# Shaping a minibinder for a Rothia nucleotidyltransferase domain

A methionine stood out on one helix of the site, beside an isoleucine and near a pair of strands bearing aspartates. This surface belonged to the target, a nucleotidyltransferase domain-containing protein from Rothia, and a helical minibinder of 94 residues lay across it.

Target sequence: MTASADSLRLQKLIADNSDAIGAIFRKYGATNPRLFGSVARGDAHAQSDIDIMVDIDDTKGATIMKLAGISESLRRLLGIRVDVVTPTVLREKISAEAKKDLVTIC

Starting binder sequence: SLREDVARMIRRLRSEESIEAIRELLPDPEDQEDFRIVVNWIIRLLEKIDVSSDDPATERRIRRRIAALLRRVRRERPSVGEAIARVLAGVNIQ

Co-folded model of the target and the binder:
């Protein structure tokens, strides 16, 4: 099984913008960014979103606004939809599946 | 059903007429922008929900997760969260 052309394109887009992406994470206090979902698995298609999991200090509040803000900032930077979550937002069955796909970035 | 309720939430949140009407009730441009950003983010999460399960326990867990997410938004940003609640009024989340 080889990665789809769209997965390789999206992975390259992330790699080519690594410094700007990192700056966005630092602005929001997000650490340990990891790809998951179809791009991480290598089975993305032309309209796939990029899925990223981050760590955010939940004790400081504003976690939802930070996740939404990172998502919007990355969409503006990359020109595609980017879904940003934390493990605590994905505590359910969906979170367990996402953990199998994690690929560290930045 | 869960599938129908999630689809209804997404349709309401994507309705530009409904969103713009509620957004204009927000007094602060920063609240209006935050409303837009949070709505877009919620739509993405809702689209990721696996609604294919027939298991009632799974459905209850998903509905609780959605409700908890909406409560967190209201806690962190009361005006934005209230606006979202108005967009979703009448949709069965529980």
């Amino acid at each position: 099984m080889t990665a789809s052309a769209d997965s390789l394109r999206l992975q390259k887009l992330i790699a080519d913008n690594s410094d700007a992406i990192g700056a966005i994470f630092r602005k929001y206090g997000a650490t340990n960014p990891r790809l998951f979902g179809s791009v991480a698995r290598g089975d993305a298609h032309a309209q796939s979103d990029i899925d990223i999991m981050v760590d955010i200090d939940d004790t400081k509040g504003a976690t939802i606004m930070k996740l939404a803000g990172i998502s919007e900032s990355l969409r503006r930077l990359l020109g595609i939809r980017v879904d940003v979550v934390t493990p605590t937002v994905l505590r359910e069955k969906i979170s367990a599946e996402a953990k199998k796909d994690l690929v560290t970035i930045c | 059903s869960l599938r129908e309720d999630v689809a209804r939430m997404i349709r309401r949140l994507r309705s530009e007429e409904s969103i713009e009407a509620i957004r204009e009730l927000l007094p602060d441009p920063e609240d209006q922008e935050d409303f837009r950003i949070v709505v877009n983010w919620i739509i993405r999460l809702l689209e990721k929900i696996d609604v294919s399960s027939d298991d009632p326990a799974t459905e209850r867990r998903i509905r609780r997760r959605i409700a908890a997410l909406l409560r967190r938004v209201r806690r962190e940003r009361p005006s934005v969260g209230e606006a979202i609640a108005r967009v979703l009024a009448g949709v069965n989340i529980q």

All complexes were modeled, so every binding outcome here was a prediction rather than a measurement. Each design carried swaps in the binder and was compared with the baseline, the best design up to that point.

## Around the target's I64 and M65

R77→N likely made the binder much looser than the starting baseline. The binder's R77, in the loop after helix 4, had rested against the target's M65. Asparagine has less reach, but the variant could not be placed reliably, so the cause stayed uncertain.

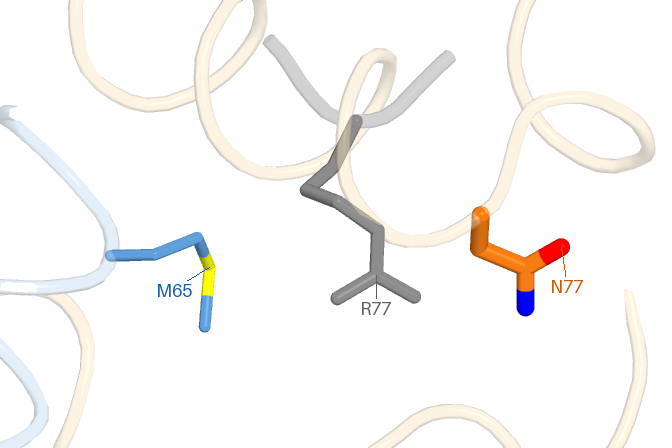
R77→N beside the target's M65, with the variant laid onto the earlier pose, the old side chain gray, the new one orange and target residues blue. In every panel, a dashed line is a polar contact in that particular model; the discussion ignores those that don't recur across predictions.

Upon P27→S/R72→Q, the complex was predicted to form more readily, and this design became the baseline. Binder position 27, in a loop, had no lasting contact either way. On helix 4, position 72 traded a salt bridge with the target's D58 for packing against its I64, which the binder's L69 now touched too. Better cover for that hydrophobic residue may have helped, though neither swap was tried alone.

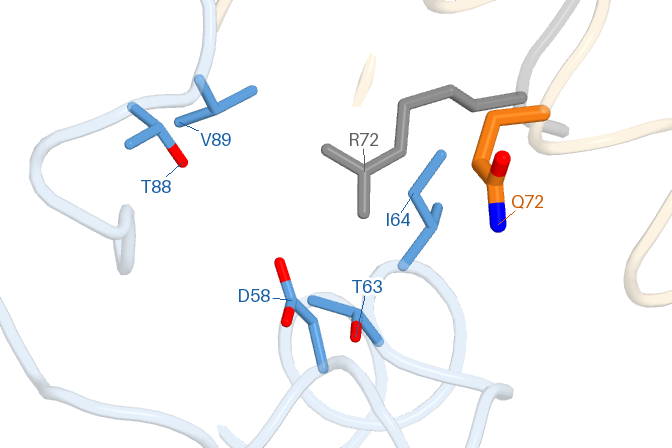
R72→Q with the target's D58, T63, I64, T88 and V89.

With S53→Q/E76→D, the binder likely ranked far below the baseline. Its loop position 53 never steadily engaged the target. Its E76, on helix 4, had hydrogen-bonded to the target's backbone at T63, I64 and M65. The shorter aspartate bonded to A62, T63 and I64 instead, no longer reaching M65.

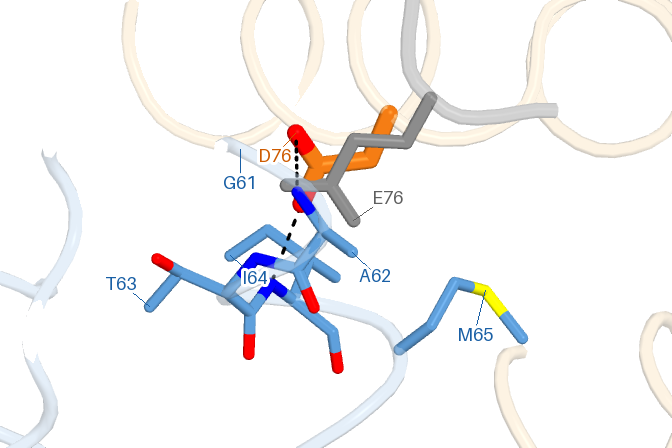
E76→D from the paired swap, with target residues G61 through M65.

The binder bearing E76→D alone also greatly underperformed the baseline in the prediction. Here aspartate retained only the target's A62. Backbone NH groups at the start of a helix are good partners for a carboxylate, and glutamate's extra methylene apparently supplied the reach to cap the target's helix.

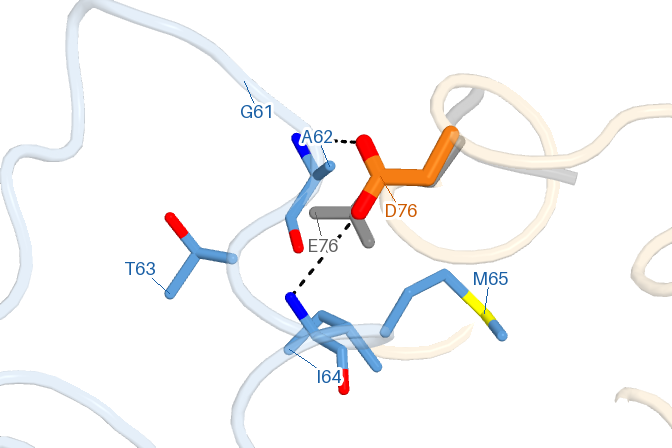
E76→D alone, with target residues G61 through M65.

## The target's aspartate cluster

The modeled interaction between the target and the R44→E variant suffered badly. On helix 3, the binder's R44 had formed salt bridges with the target's D49 and D83, despite lying near its positive R81. Glutamate kept only packing against R81, and the aspartates probably repelled it.

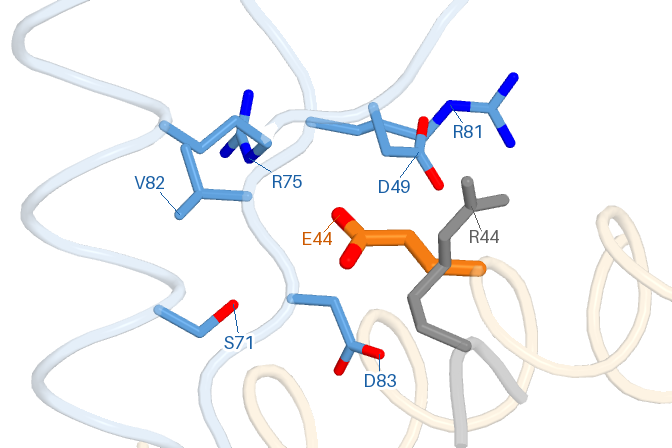
R44→E with the target's D49, R75, R81 and D83.

For the binder carrying R44→V/K48→N, the predicted association was on par with the baseline, which was retained. Both helix 3 positions lost their salt bridges to the target's aspartates. Valine still lay against the target's R81 and D83, while asparagine only grazed the surface. New contacts may have compensated, including a salt bridge from the binder's E47 to the target's R81.

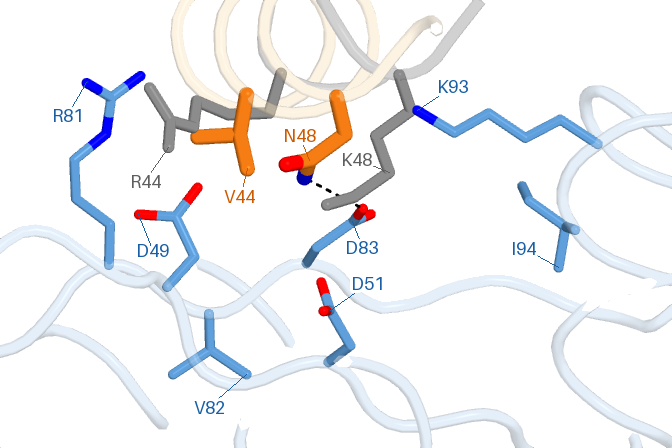
R44→V/K48→N with the target's D49, D51, R81, D83 and K93.

K48→H/V73→R likely made the binder far looser than the baseline. The binder's K48 had paired with the target's D51 and D83, and its V73, on helix 4, had touched the target's I64. No dependable arrangement emerged for the variant. Weakening the charge near the aspartates or crowding a hydrophobic contact with arginine could each have contributed.

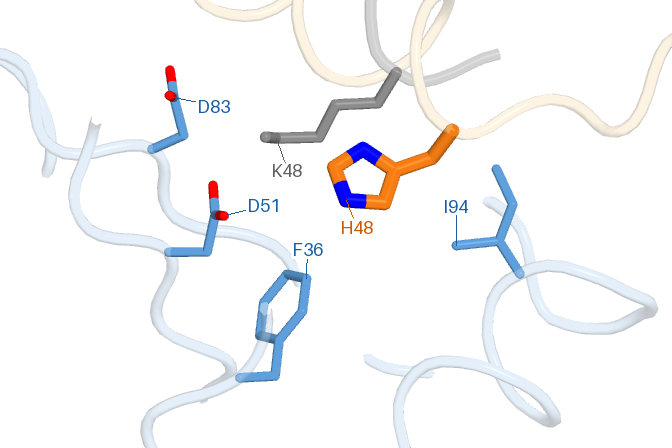
K48→H with the target's F36, D51, D83 and I94.

## The central pocket and the binder's periphery

Upon W41→Y, the modeled complex formed more readily, and the swap was carried into the baseline. On helix 3, the binder's tryptophan had contacted the target's I64, L67, A68 and V89 and hydrogen-bonded to the backbone of its V84. Tyrosine kept that bond and the first three contacts, exchanging V89 for packing against S71 and V84. The smaller ring with its hydroxyl tip seemed to fit this mostly hydrophobic pocket better.

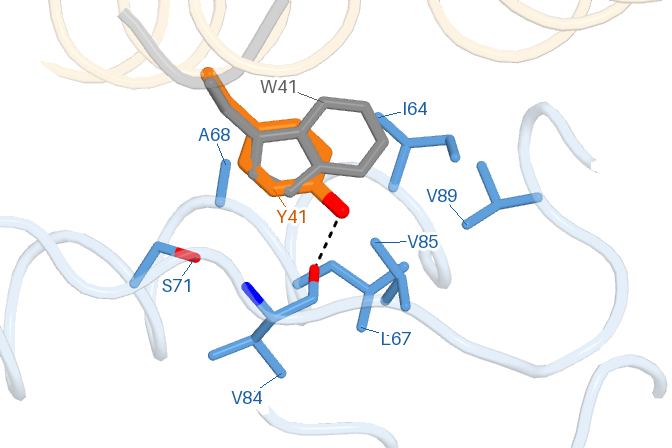
W41→Y with the target's I64, L67, A68, S71, V84 and V89.

With D55→S, the binder likely ranked alongside the baseline, and the swap was not kept. Neither residue at this loop position held a contact with the target, so removing the charge presumably mattered little.

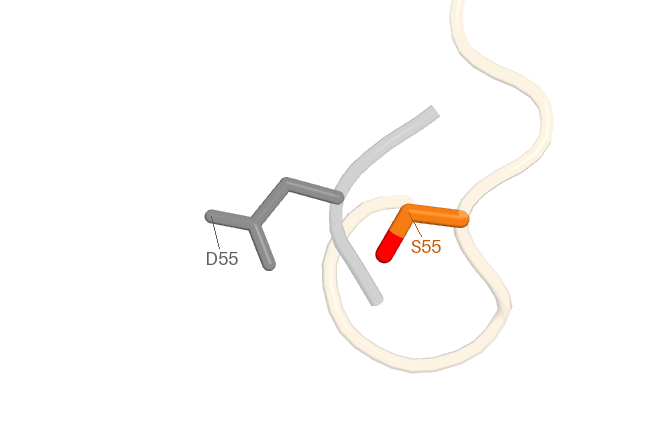
D55→S, with no target residue near enough to draw.

The binder bearing Y41→I was predicted to underperform the baseline by a wide margin, and its placement on the target was unreliable. Isoleucine is hydrophobic, but it lacks the ring's reach and offers no side-chain donor for the target's V84 backbone. Both tryptophan and tyrosine had those features, suggesting that hydrophobicity alone was insufficient.

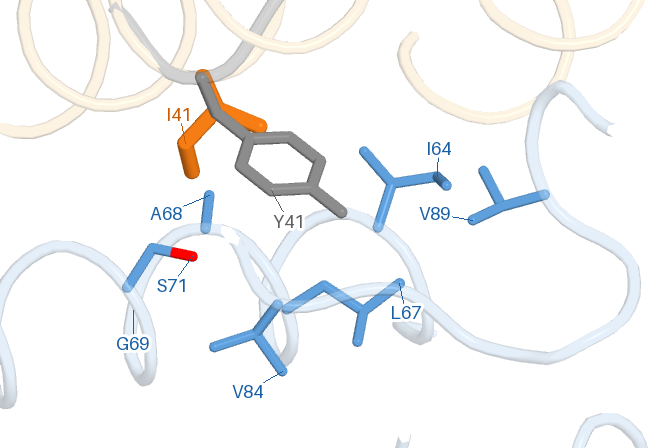
Y41→I laid onto the earlier pose, with the target's I64, L67, A68, S71 and V84.

The computed interaction between the target and the R77→N variant was essentially unaffected on this baseline, which stayed in place. Asparagine touched the target's M65, as arginine had. The same swap had been very costly in the starting binder, so the swaps adopted since may have made the interface less dependent on this loop residue.

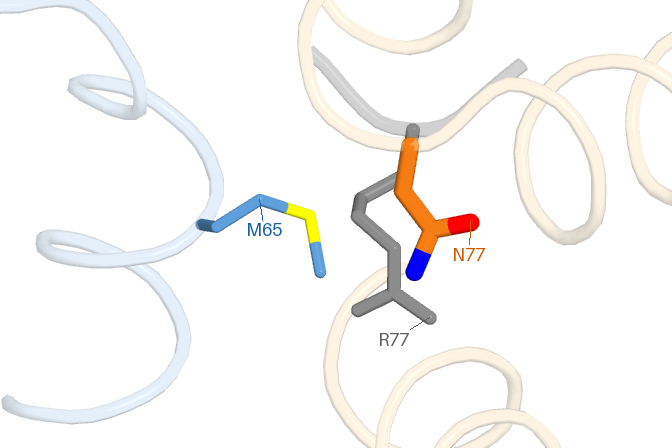
R77→N on the later baseline, beside the target's M65.

For the binder carrying L2→V/E17→Q, association was expected to match the baseline, and neither swap was adopted. These positions, on helices 1 and 2, had no persistent target contact before or after. The binder's Y41 and R61 lost packing against the target's V84 and E92, respectively, at no evident cost.

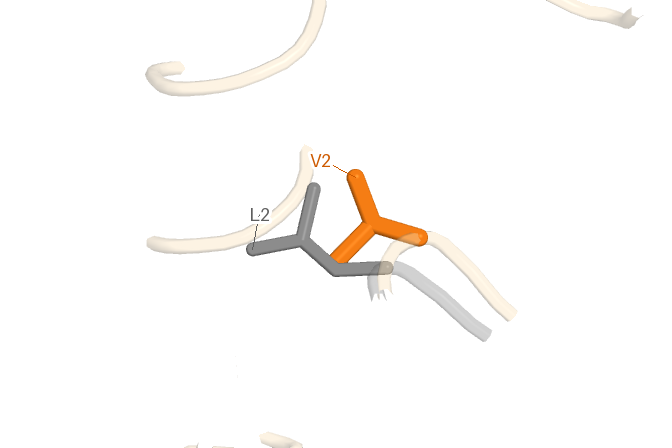
L2→V, with no target residue within drawing range.

## The flanks of the pocket and the helices behind them

R44→V/I66→M likely made the binder looser than the baseline. Valine preserved packing against the target's R81 and D83 but gave up the salt bridge to D83. On helix 4, the binder's I66 had brushed the target's L90, whereas methionine found no stable partner. The binder's E47 again paired with the target's R81. Because R44→V had been tolerated alongside K48→N on an earlier baseline, the loss could not be assigned to valine alone.

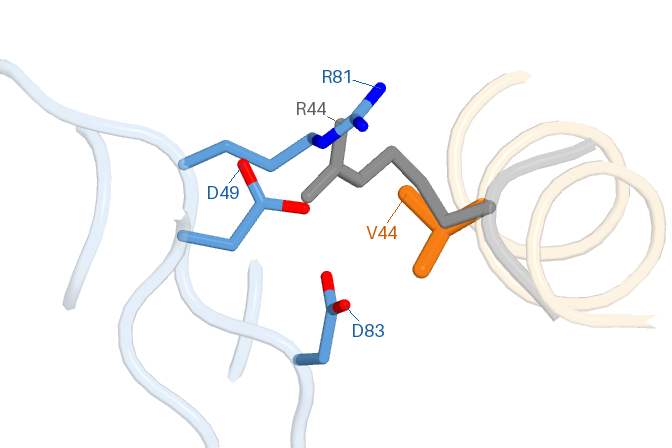
R44→V with the target's D49, R81 and D83.

Upon I19→P, the complex was computed to form about as readily, leaving the baseline unchanged. Neither residue at this helix 2 position made regular contact with the target. Proline can disrupt a helix, but no penalty appeared in the predicted binding.

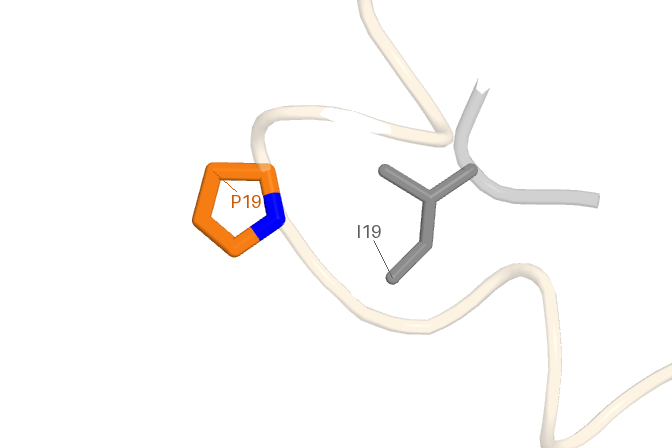
I19→P, with the old binder laid onto the new pose and no target residue close enough to show.

With K48→L, the binder likely ranked below the baseline. Lysine had formed salt bridges with the target's D49, D51 and D83, while leucine only skimmed its D83, V85 and I94. A nonpolar side chain seemed a poor substitute in this acidic patch, although the earlier R44→V/K48→N design showed that the charge was not always required.

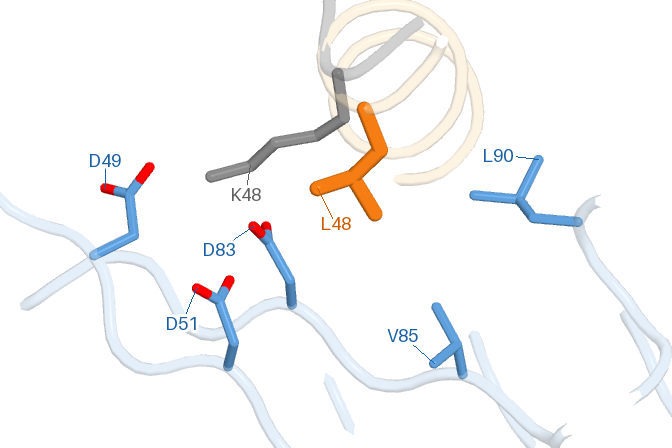
K48→L with the target's D49, D51, D83, V85 and L90.

The binder bearing E76→I underperformed the baseline in the model. Isoleucine still touched the target's A62 and M65, but all three hydrogen bonds to the target's backbone disappeared. The binder's D34 and V73 also lost contact with the target's M65 and I64, respectively. This again suggested that the site favored a polar group with glutamate's reach.

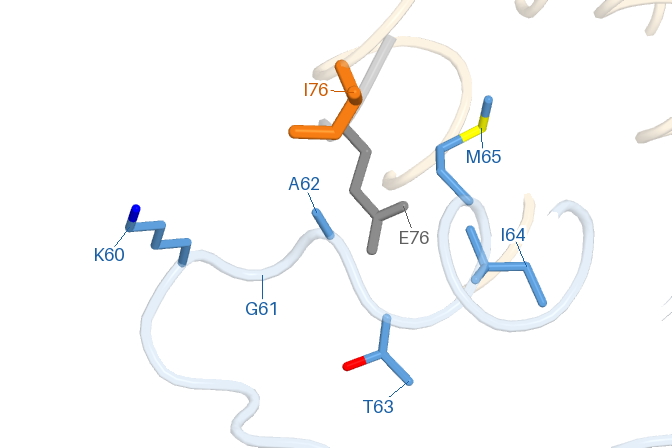
E76→I with target residues K60 through M65.

The predicted interaction between the target and the L45→K/R77→Y variant suffered. On helix 3, binder position 45 exchanged packing against the target's L90 for a salt bridge with its D83, while the new tyrosine kept the contact with its M65. Meanwhile, the binder's Y41 lost the target's S71 and V84, including the backbone hydrogen bond. Disturbing that pocket may have outweighed the new charge pair, though the two swaps were not separated.

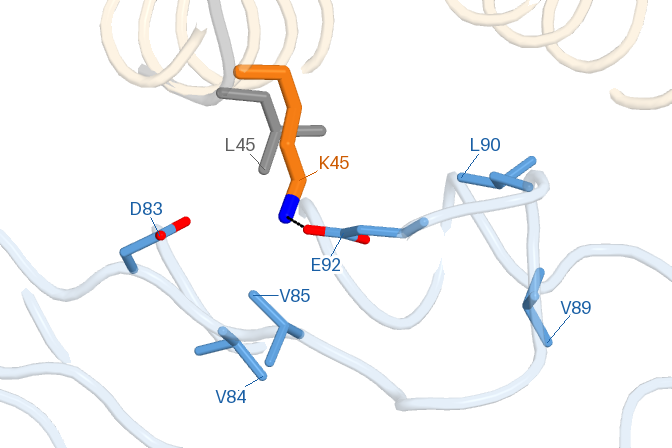
L45→K with the target's D83, V84, V85 and L90.

## The whole interface

The best design overall carried P27→S/W41→Y/R72→Q. It was predicted to bind far better than the starting binder, and its interface was modeled with confidence.

Final binder sequence: SLREDVARMIRRLRSEESIEAIRELLSDPEDQEDFRIVVNYIIRLLEKIDVSSDDPATERRIRRRIAALLRQVRRERPSVGEAIARVLAGVNIQ

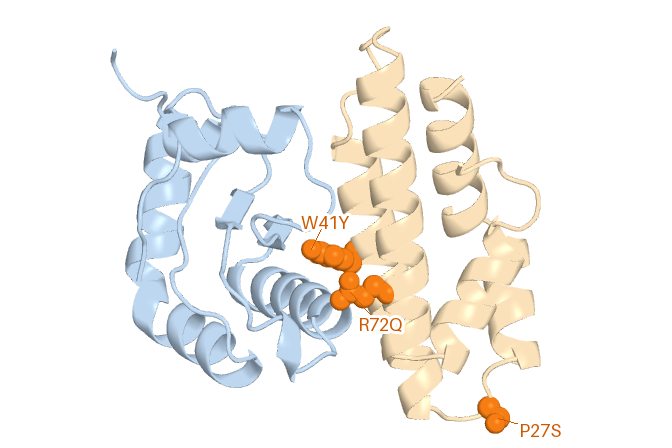
The final complex, with the target pale blue, the binder pale orange and the side chains changed by P27→S/W41→Y/R72→Q as orange spheres.

The predictions favored a binder with two anchors that hydrogen-bonded to the target's backbone. One was an aromatic donor at binder position 41 facing the target's V84, with tyrosine preferred to tryptophan. The other was glutamate at binder position 76, capping the target's T63 to M65. Around them, the binder's L69, Q72 and V73 covered the target's I64, its D34, V38 and R77 bordered M65, and its L45 met L90.

Toward the target's aspartates, the best design kept arginine at binder position 44 and lysine at 48, although valine and asparagine together were tolerated. The predictions argued against a negative charge at 44, leucine at 48, isoleucine at 41, and a shorter or nonpolar side chain at 76. Positive residues at the hydrophobic positions 45 and 73 also appeared unfavorable, but that evidence came only from paired swaps.